# Mutating a minibinder against a Clostridium tyrobutyricum DUF4878 protein

The target was a DUF4878 domain-containing protein from Clostridium tyrobutyricum.

Target sequence: MKGFDILIKNKKYILFVTIFIFTFVFTSCNKNTQNSNIDRNEIYTIVKESFLTQSGYSNEISKHMSEAVFNNINVYKVYSLNDKQYKKPVKINLDLKQKSQETKNGTTYENMIYSITIKDSQNKTISGSCDVPVKFTIQAANDTWYITNKEEPA

Starting binder sequence: MDEKLLKELIERLKKYAEEVEEGEDGSISATVIAKNKEERDELVDEAFSIFLSFKPKLPELSFHIIYPDKKNRWLKIYYNGKPILIFKPFVED

Co-folded model of the target and the binder:
């Protein structure tokens, strides 16, 4: 508990500066070899929404992701956050980073790292993950893309 | 130095265990007895806090709190993507 509080304070200060720099760098660091077949910013946005949404497997998410993948990343599904044993409201902190994208035999893979901390209303930890690598398998066709699979360490 | 700190982390978590097993992949499985669901959750919180105390010195650490079933919550710890320890509280009958 105490170490977590200290880490949060230090990370909060560093995160504030990092977010500001990250925003500028994010705009500058997009891979220029892509001719817009797959928008990496759109992938990030959909994945982040899918982790965090309380609205379930929405029509917008279903355009870009299978329900199986959604159920395996959505925090309300994965951690059963609606369970009455948890004092509400729950507090969710997600740190999601894009690492790389690669294409092999016509299939595109998006590599990310995520960290999640989930706490109840009394600041008791419900669940969490720290720096977990995840790989999404993406099918691209015409002007659209679709996440069909997710892999992370067993 | 990383080896020493990893060993210290593992030993800190093993102190809670009733039973310790080494898996075929070299990872440690630490079985911890909890009297009830509340103690199980407290044990997971304690293990999480211990992990976080080492994370700044061992940035290649990662973890999941995993749910092998509805009743159990385990902390699985990785170093450089390789599992090193699973902390497994079990609720007594």
């Amino acid at each position: 508990m105490k170490g977590f509080d200290i880490l949060i304070k230090n990370k909060k200060y560093i995160l504030f500066v990092t977010i500001f720099i990250f925003t500028f760098v994010f705009t500058s660091c997009n891979k220029n070899t892509q001719n817009s077949n797959i928008d990496r910013n759109e992938i990030y946005t959909i994945v982040k929404e899918s982790f965090l949404t309380q609205s379930g497997y929405s029509n917008e998410i279903s355009k870009h992701m299978s329900e199986a993948v959604f159920n395996n990343i959505n925090v309300y599904k994965v951690y059963s956050l609606n369970d009455k044993q948890y004092k509400k409201p729950v507090k969710i902190n997600l740190d999601l980073k894009q690492k790389s994208q690669e294409t092999k035999n016509g299939t595109t893979y998006e590599n990310m790292i995520y960290s999640i901390t989930i706490k109840d209303s009394q600041n008791k930890t419900i669940s969490g993950s720290c720096d977990v690598p995840v790989k999404f398998t993406i099918q691209a066709a015409n002007d659209t893309w679709y996440i069909t699979n997710k892999e992370e360490p067993a | 130095m990383d080896e020493k700190l990893l060993k210290e982390l593992i030993e800190r978590l093993k102190k809670y265990a009733e039973e310790v097993e080494e898996g075929e992949d070299g990872s440690i499985s630490a079985t911890v007895i909890a009297k009830n669901k509340e103690e199980r959750d407290e044990l997971v919180d304690e293990a999480f806090s211990i992990f976080l105390s080492f994370k700044p010195k061992l940035p290649e650490l990662s973890f999941h709190i995993i749910y092998p079933d509805k009743k159990n919550r385990w902390l699985k710890i990785y170093y450089n993507g390789k599992p090193i320890l699973i902390f497994k509280p079990f609720v007594e009958d």

Every structure and outcome here reflects a computed view of the interface, and none was measured in a lab.

## 1. K55Y and L61I

Binder Lys55, in helix 2, lay against target Cys130 and formed a salt bridge with Asp131, which binder Leu61 in strand 3 only grazed. The variant was predicted to be a far worse binder than the baseline, the starting design, and was dropped. It could not be placed reliably on the target. Losing the positive charge opposite Asp131 was a plausible cause, although L61I may have contributed.

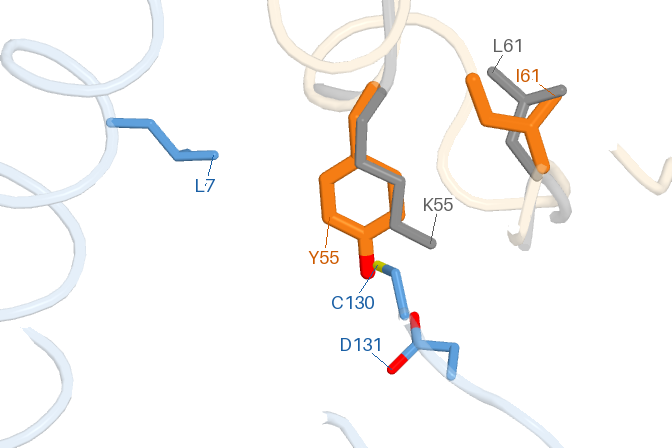
K55Y and L61I overlaid on the baseline pose near target Leu7, Cys130 and Asp131, with old side chains gray, new ones orange and target residues blue. Each close-up shows one of several predicted models, with close polar atoms joined by dashes; the text counts only contacts that most of the models share.

## 2. S49I, L52I and Y67T

Binder loop residue Tyr67 rested against target Tyr79 and Ser127 and hydrogen-bonded to the Ile126 backbone, while Ser49 and Leu52 in binder helix 2 had no consistent contacts. Carrying these mutations, the binder was impaired in predicted binding, so the baseline stood. No dependable pose emerged. Threonine may have been too short to reach target Tyr79.

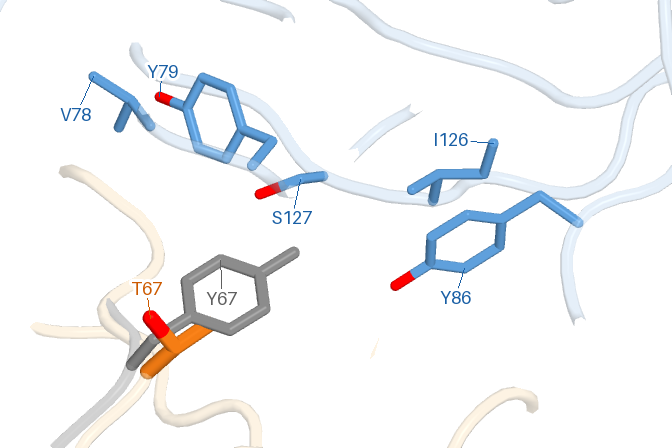
Y67T with target Val78, Tyr79, Tyr86, Ile126 and Ser127.

## 3. K76S and Y78A

In binder strand 4, Lys76 and Tyr78 both touched the target's last residue, Ala154, and hydrogen-bonded to its backbone. Tyr78 also covered target Pro153. The variant's predicted affinity decreased, and it was discarded. Its placement was uncertain, but such small side chains probably left the end of the target chain poorly held.

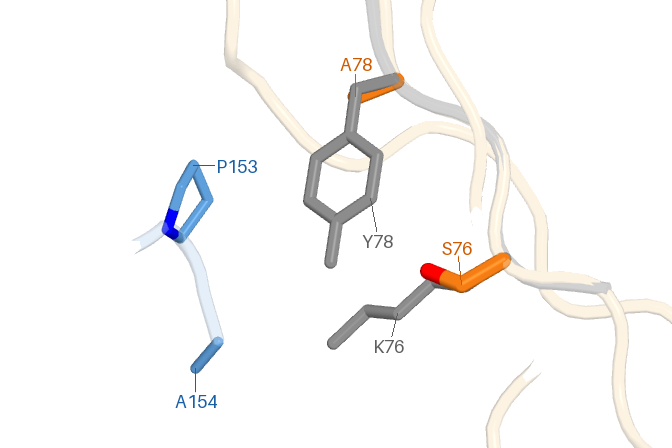
Y78A and K76S overlaid on the baseline pose beside target Pro153 and Ala154.

## 4. R73M and Y78E

Binder loop residue Arg73 hydrogen-bonded to target Tyr86, and binder Tyr78 lay over target Pro153 and Ala154. The binder with both mutations was predicted to underperform the baseline and was not kept. Its new contacts could not be assigned. Methionine lacked arginine's hydrogen-bond donors, and glutamate put a charge where a ring had met nonpolar residues, so either could have been responsible.

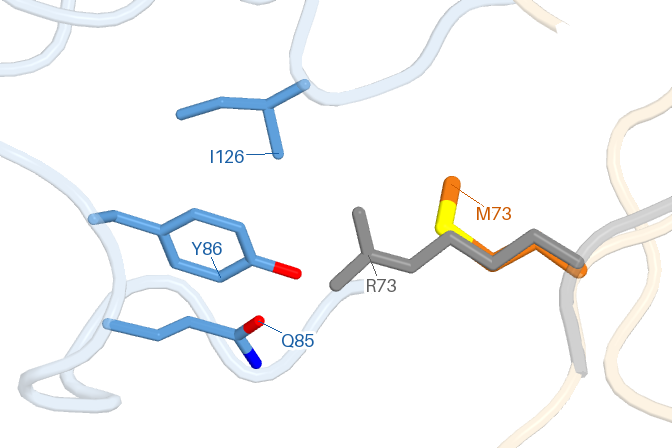
R73M overlaid on the baseline pose near target Gln85, Tyr86 and Ile126.

## 5. L61Q, Y67F and K76L

Binder Leu61 brushed target Asp131, binder Tyr67 met target Tyr79, Ile126 and Ser127, and binder Lys76 held target Ala154. The variant was modelled as a far worse binder than the baseline, which stayed in place. There was no trustworthy pose to inspect. Leucine could not supply the amine of Lys76, and a polar glutamine may have unsettled strand 3, but the effects could not be separated.

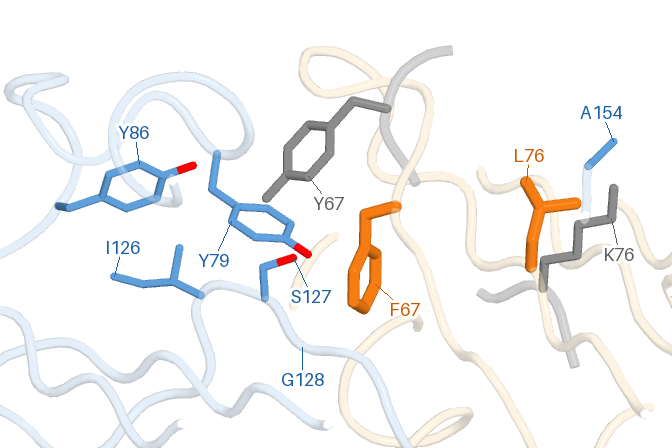
Y67F and K76L overlaid on the baseline pose with target Tyr79, Tyr86, Ile126, Ser127, Gly128 and Ala154.

## 6. D45E and F63L

Asp45 in binder helix 2 scarcely reached target Thr125. Phe63 in binder strand 3 lay along target Gly128, Ser129 and Cys130, pairing backbone to backbone with Cys130. With these mutations, predicted binding improved, and the variant became the baseline.

In a shifted pose, binder Glu45 hydrogen-bonded to Thr125, probably helped by its extra methylene. Leu63 kept the backbone pairing but gave up the ring's packing, and binder His64 lost a hydrogen bond to target Ser129. Neither mutation could be credited alone.

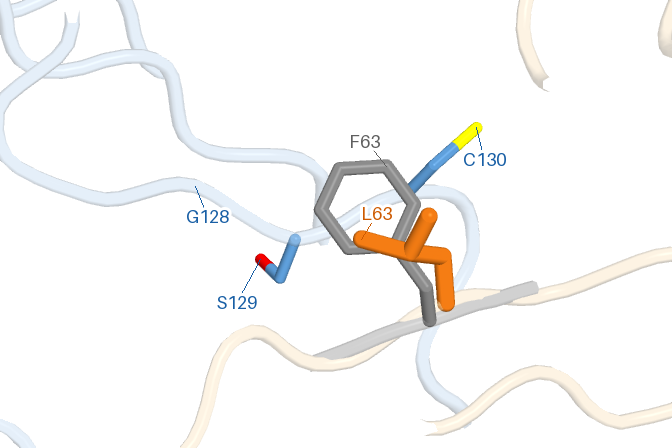
F63L beside target Gly128, Ser129 and Cys130.

## 7. Y67M and Y78F

Binder Tyr67 still touched target Tyr79 and Ser127 and bonded to the Ile126 backbone. Binder Tyr78 met target Pro153 and bonded to the Ala154 backbone. The variant's computed affinity increased, and both mutations were carried forward.

Binder Met67 leaned on target Tyr79, and binder Phe78 on target Pro153 and Ala154. As the pose moved, binder Lys70 gained a salt bridge to target Asp83, while binder Ser62 eased away from target Asp131. The tyrosines' hydrogen bonds were apparently dispensable, suggesting that nonpolar packing sufficed at both sites.

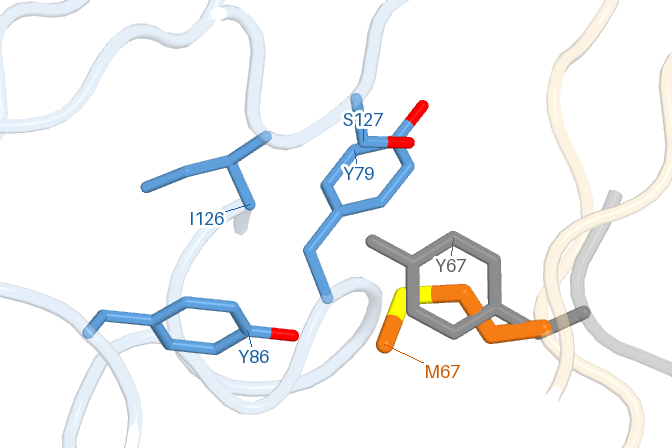
Y67M with target Tyr79, Tyr86, Ile126 and Ser127.

## 8. K37Q and L63W

Lys37 in binder helix 2 now made only glancing contact with target Gln85, and binder Leu63 paired with the target Cys130 backbone. The binder with these mutations was predicted to fall far short of the baseline and was rejected. It found no well-defined position on the target. Tryptophan may have been too bulky to let the strands pair, though K37Q was not tested separately.

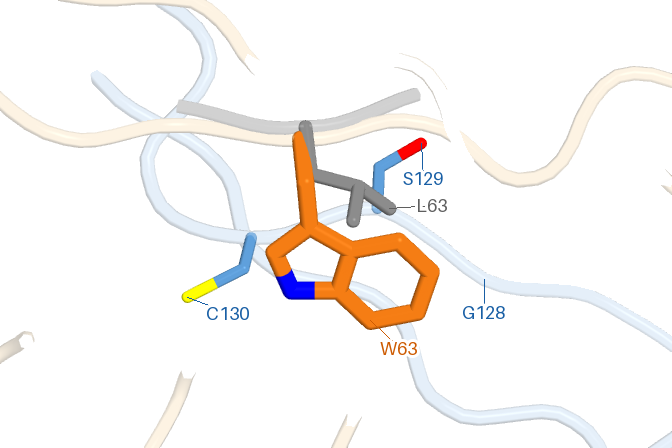
L63W beside target Gly128, Ser129 and Cys130.

## 9. E21A and F51Y

Phe51 in binder helix 2 sat against target Cys130, whereas Glu21 in binder strand 1 had no lasting contact. The variant was a far worse binder than the baseline in the prediction and was set aside.

Tyr51 still touched Cys130, now joined by binder Phe48 and Leu63, and binder His64 regained its bond to target Ser129. Binder Ile65 lost contact with target Gly128, and binder Arg73 its bond to target Tyr86. These exchanges did not explain so large a drop. Burying an unpaired hydroxyl was one possibility, and an indirect effect of E21A another.

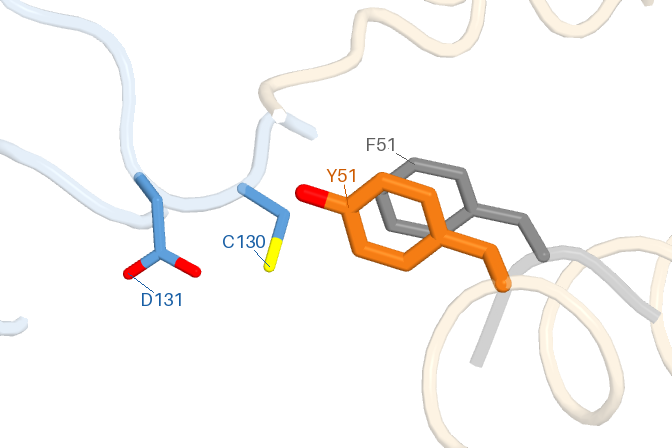
F51Y beside target Cys130 and Asp131.

## 10. S62A and R73L

Ser62 in binder strand 3 skimmed target Cys130 through Pro133, and binder Arg73 hydrogen-bonded to target Tyr86. Carrying both mutations, the binder was severely impaired in predicted binding, leaving the baseline unchanged. Its pose was unresolved. Both side chains lost the ability to hydrogen-bond, which plausibly mattered most at position 73.

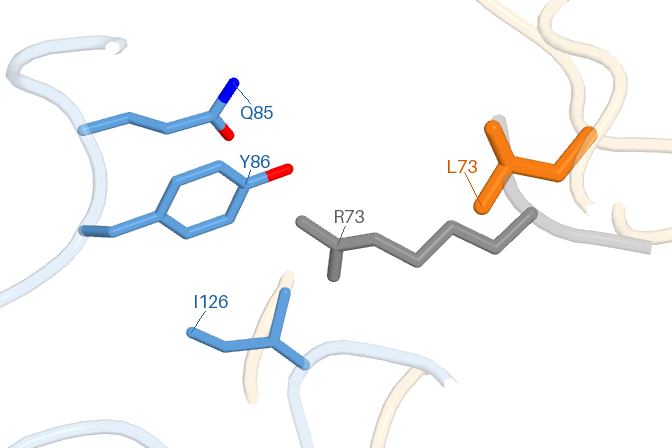
R73L overlaid on the baseline pose near target Gln85, Tyr86 and Ile126.

## 11. D41S, K71G and Y79F

Asp41 in binder helix 2 formed a salt bridge with target Lys124. The binder's Lys71, in a loop, and its own Tyr79, in strand 4, had no regular target partners. The variant's predicted affinity increased, making it the new baseline.

The binder repositioned so that Ser41 hydrogen-bonded to target Gln85. Binder Glu45 traded its bond to target Thr125 for the Lys124 salt bridge and contact with Ile126, while binder Phe48 reached Thr125. Binder Lys55 and Ile65 lost packing against target Asp131 and Ser127, respectively. Removing one of two nearby acids may have let helix 2 settle better, although Gly71 and Phe79, still without contacts, could have helped indirectly.

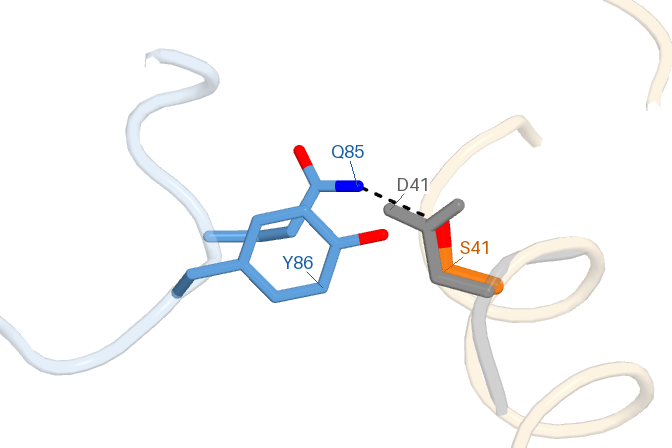
D41S near target Gln85 and Tyr86, with the previous binder overlaid on the new pose.

## 12. I28V, S62G and N80K

Binder Ser62 now rested against target Asp131, while binder Ile28 in strand 2 and Asn80 in a loop had no persistent contacts. The binder with these mutations underperformed the baseline in the prediction and was dropped.

Gly62 only grazed target Cys130 and Asp131, and the other new residues stayed off the target. In the altered pose, binder Ser41 lost target Gln85, and binder Glu45 left target Lys124 and Ile126 for Thr125. A more flexible strand or a smaller residue within the fold could have displaced helix 2.

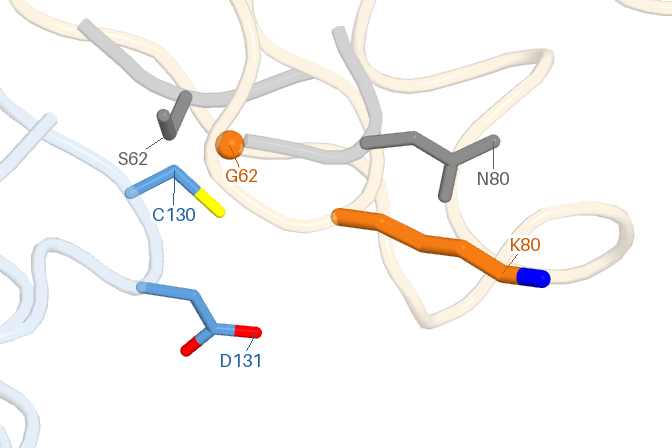
S62G and N80K with target Cys130 and Asp131.

## 13. F51H and M67P

Binder Phe51 touched target Cys130, and binder Met67 by now lay against target Val78. The variant was predicted to be a far worse binder than the baseline, which was retained.

His51 kept the Cys130 contact and added a hydrogen bond to target Asp131, but Pro67 only brushed target Tyr79, Tyr86 and Ser127. Binder Ser41 and Glu45 left their partners for target Thr125 as the pose shifted. The new bonds presumably could not offset a more polar residue at 51, a short and rigid one at 67, or both.

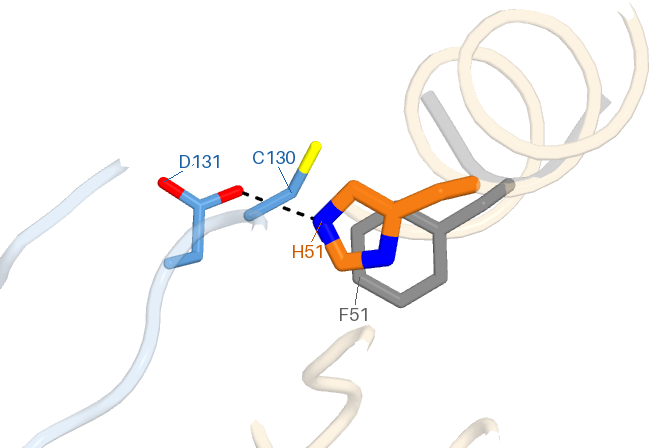
F51H beside target Cys130 and Asp131, with the previous binder overlaid on the new pose.

## 14. I28V and S62G

This variant again changed binder Ile28, which had no target partner, and binder Ser62, next to target Asp131, but left Asn80 alone. Predicted binding was impaired relative to the baseline, and neither mutation was kept.

Gly62 again made only faint contact. Binder Ile65 gained backbone hydrogen bonds to target Ser127 and Gly128, but helix 2 lost target Gln85, Lys124 and Ile126 as before. N80K was therefore not needed for the decline.

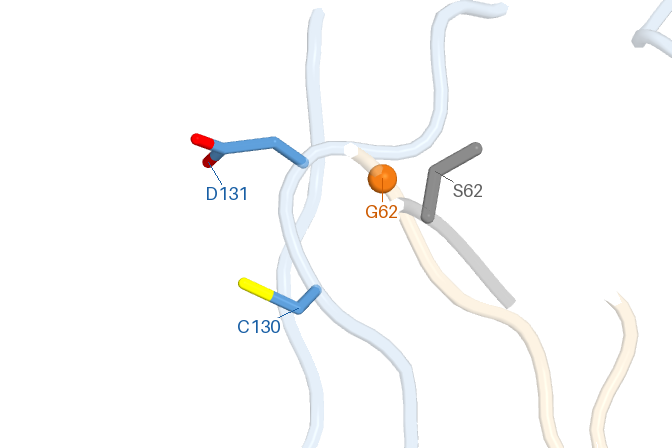
S62G beside target Cys130 and Asp131.

## 15. I28V and D69Q

Neither binder Ile28 nor binder loop residue Asp69 touched the target consistently. The variant's computed affinity decreased, and the baseline held.

The new residues made no lasting contacts either. Binder Ile65 paired with the target Gly128 backbone, yet helix 2 again lost target Gln85, Lys124 and Ile126, this time with Ser62 intact. All three I28V variants shared that loss, suggesting that Ile28 supported the binder's shape, although it was never mutated alone.

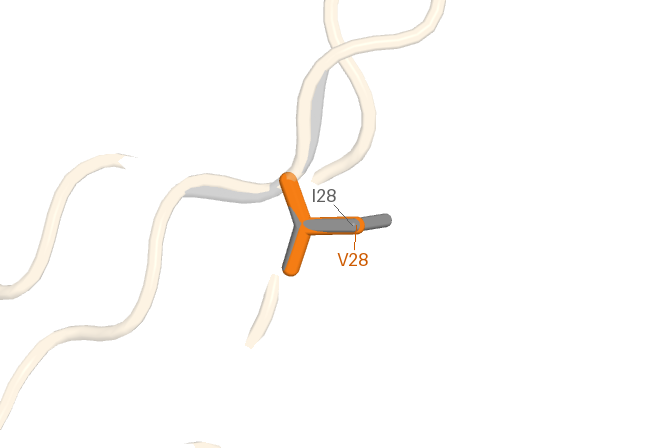
I28V with the previous binder overlaid on the new pose and no target residue near enough to draw.

## What the predictions favored

The best design was variant 11, carrying D41S, D45E, F63L, Y67M, K71G, Y78F and Y79F. It was predicted to bind far better than the starting design, with a confidently modelled interface.

Final binder sequence: MDEKLLKELIERLKKYAEEVEEGEDGSISATVIAKNKEERSELVEEAFSIFLSFKPKLPELSLHIIMPDKGNRWLKIFFNGKPILIFKPFVED

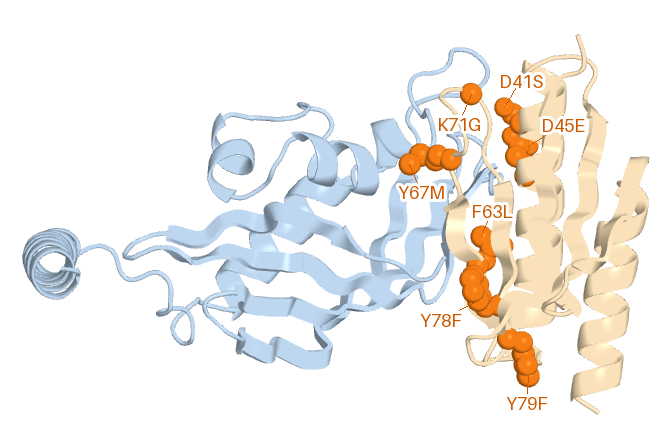
The final complex, with the target pale blue, the binder pale orange and side chains that differ from the start as orange spheres.

The predictions favored a binder whose strand 3 paired with the target backbone at Cys130, with a moderately sized leucine at 63, Ser62 against target Asp131 and His64 against target Val132 and Pro153. Alongside it, helix 2 offered nonpolar Phe51 to Cys130, positive Lys55 to Asp131 and aromatic Phe48 to target Thr125 and Ser127 through Ser129. Further along that helix, small polar Ser41 suited target Gln85, and long acidic Glu45 suited target Lys124.

On one flank, hydrophobic binder Ile65 and Met67 met target Tyr79 and Val78, while binder Arg73 hydrogen-bonded to target Ser80 and the backbone of Lys77 and Val78. On the other, binder Lys76 held target Ala154, and an aromatic ring at 78 covered target Pro153.

The predictions disfavored variants with polar rings at 51, tryptophan at 63, short side chains at 67, no ring at 78, or replacements of binder Ile28, Lys55, Ser62, Arg73 or Lys76. Because every variant combined mutations, these preferences for individual positions remained inferences.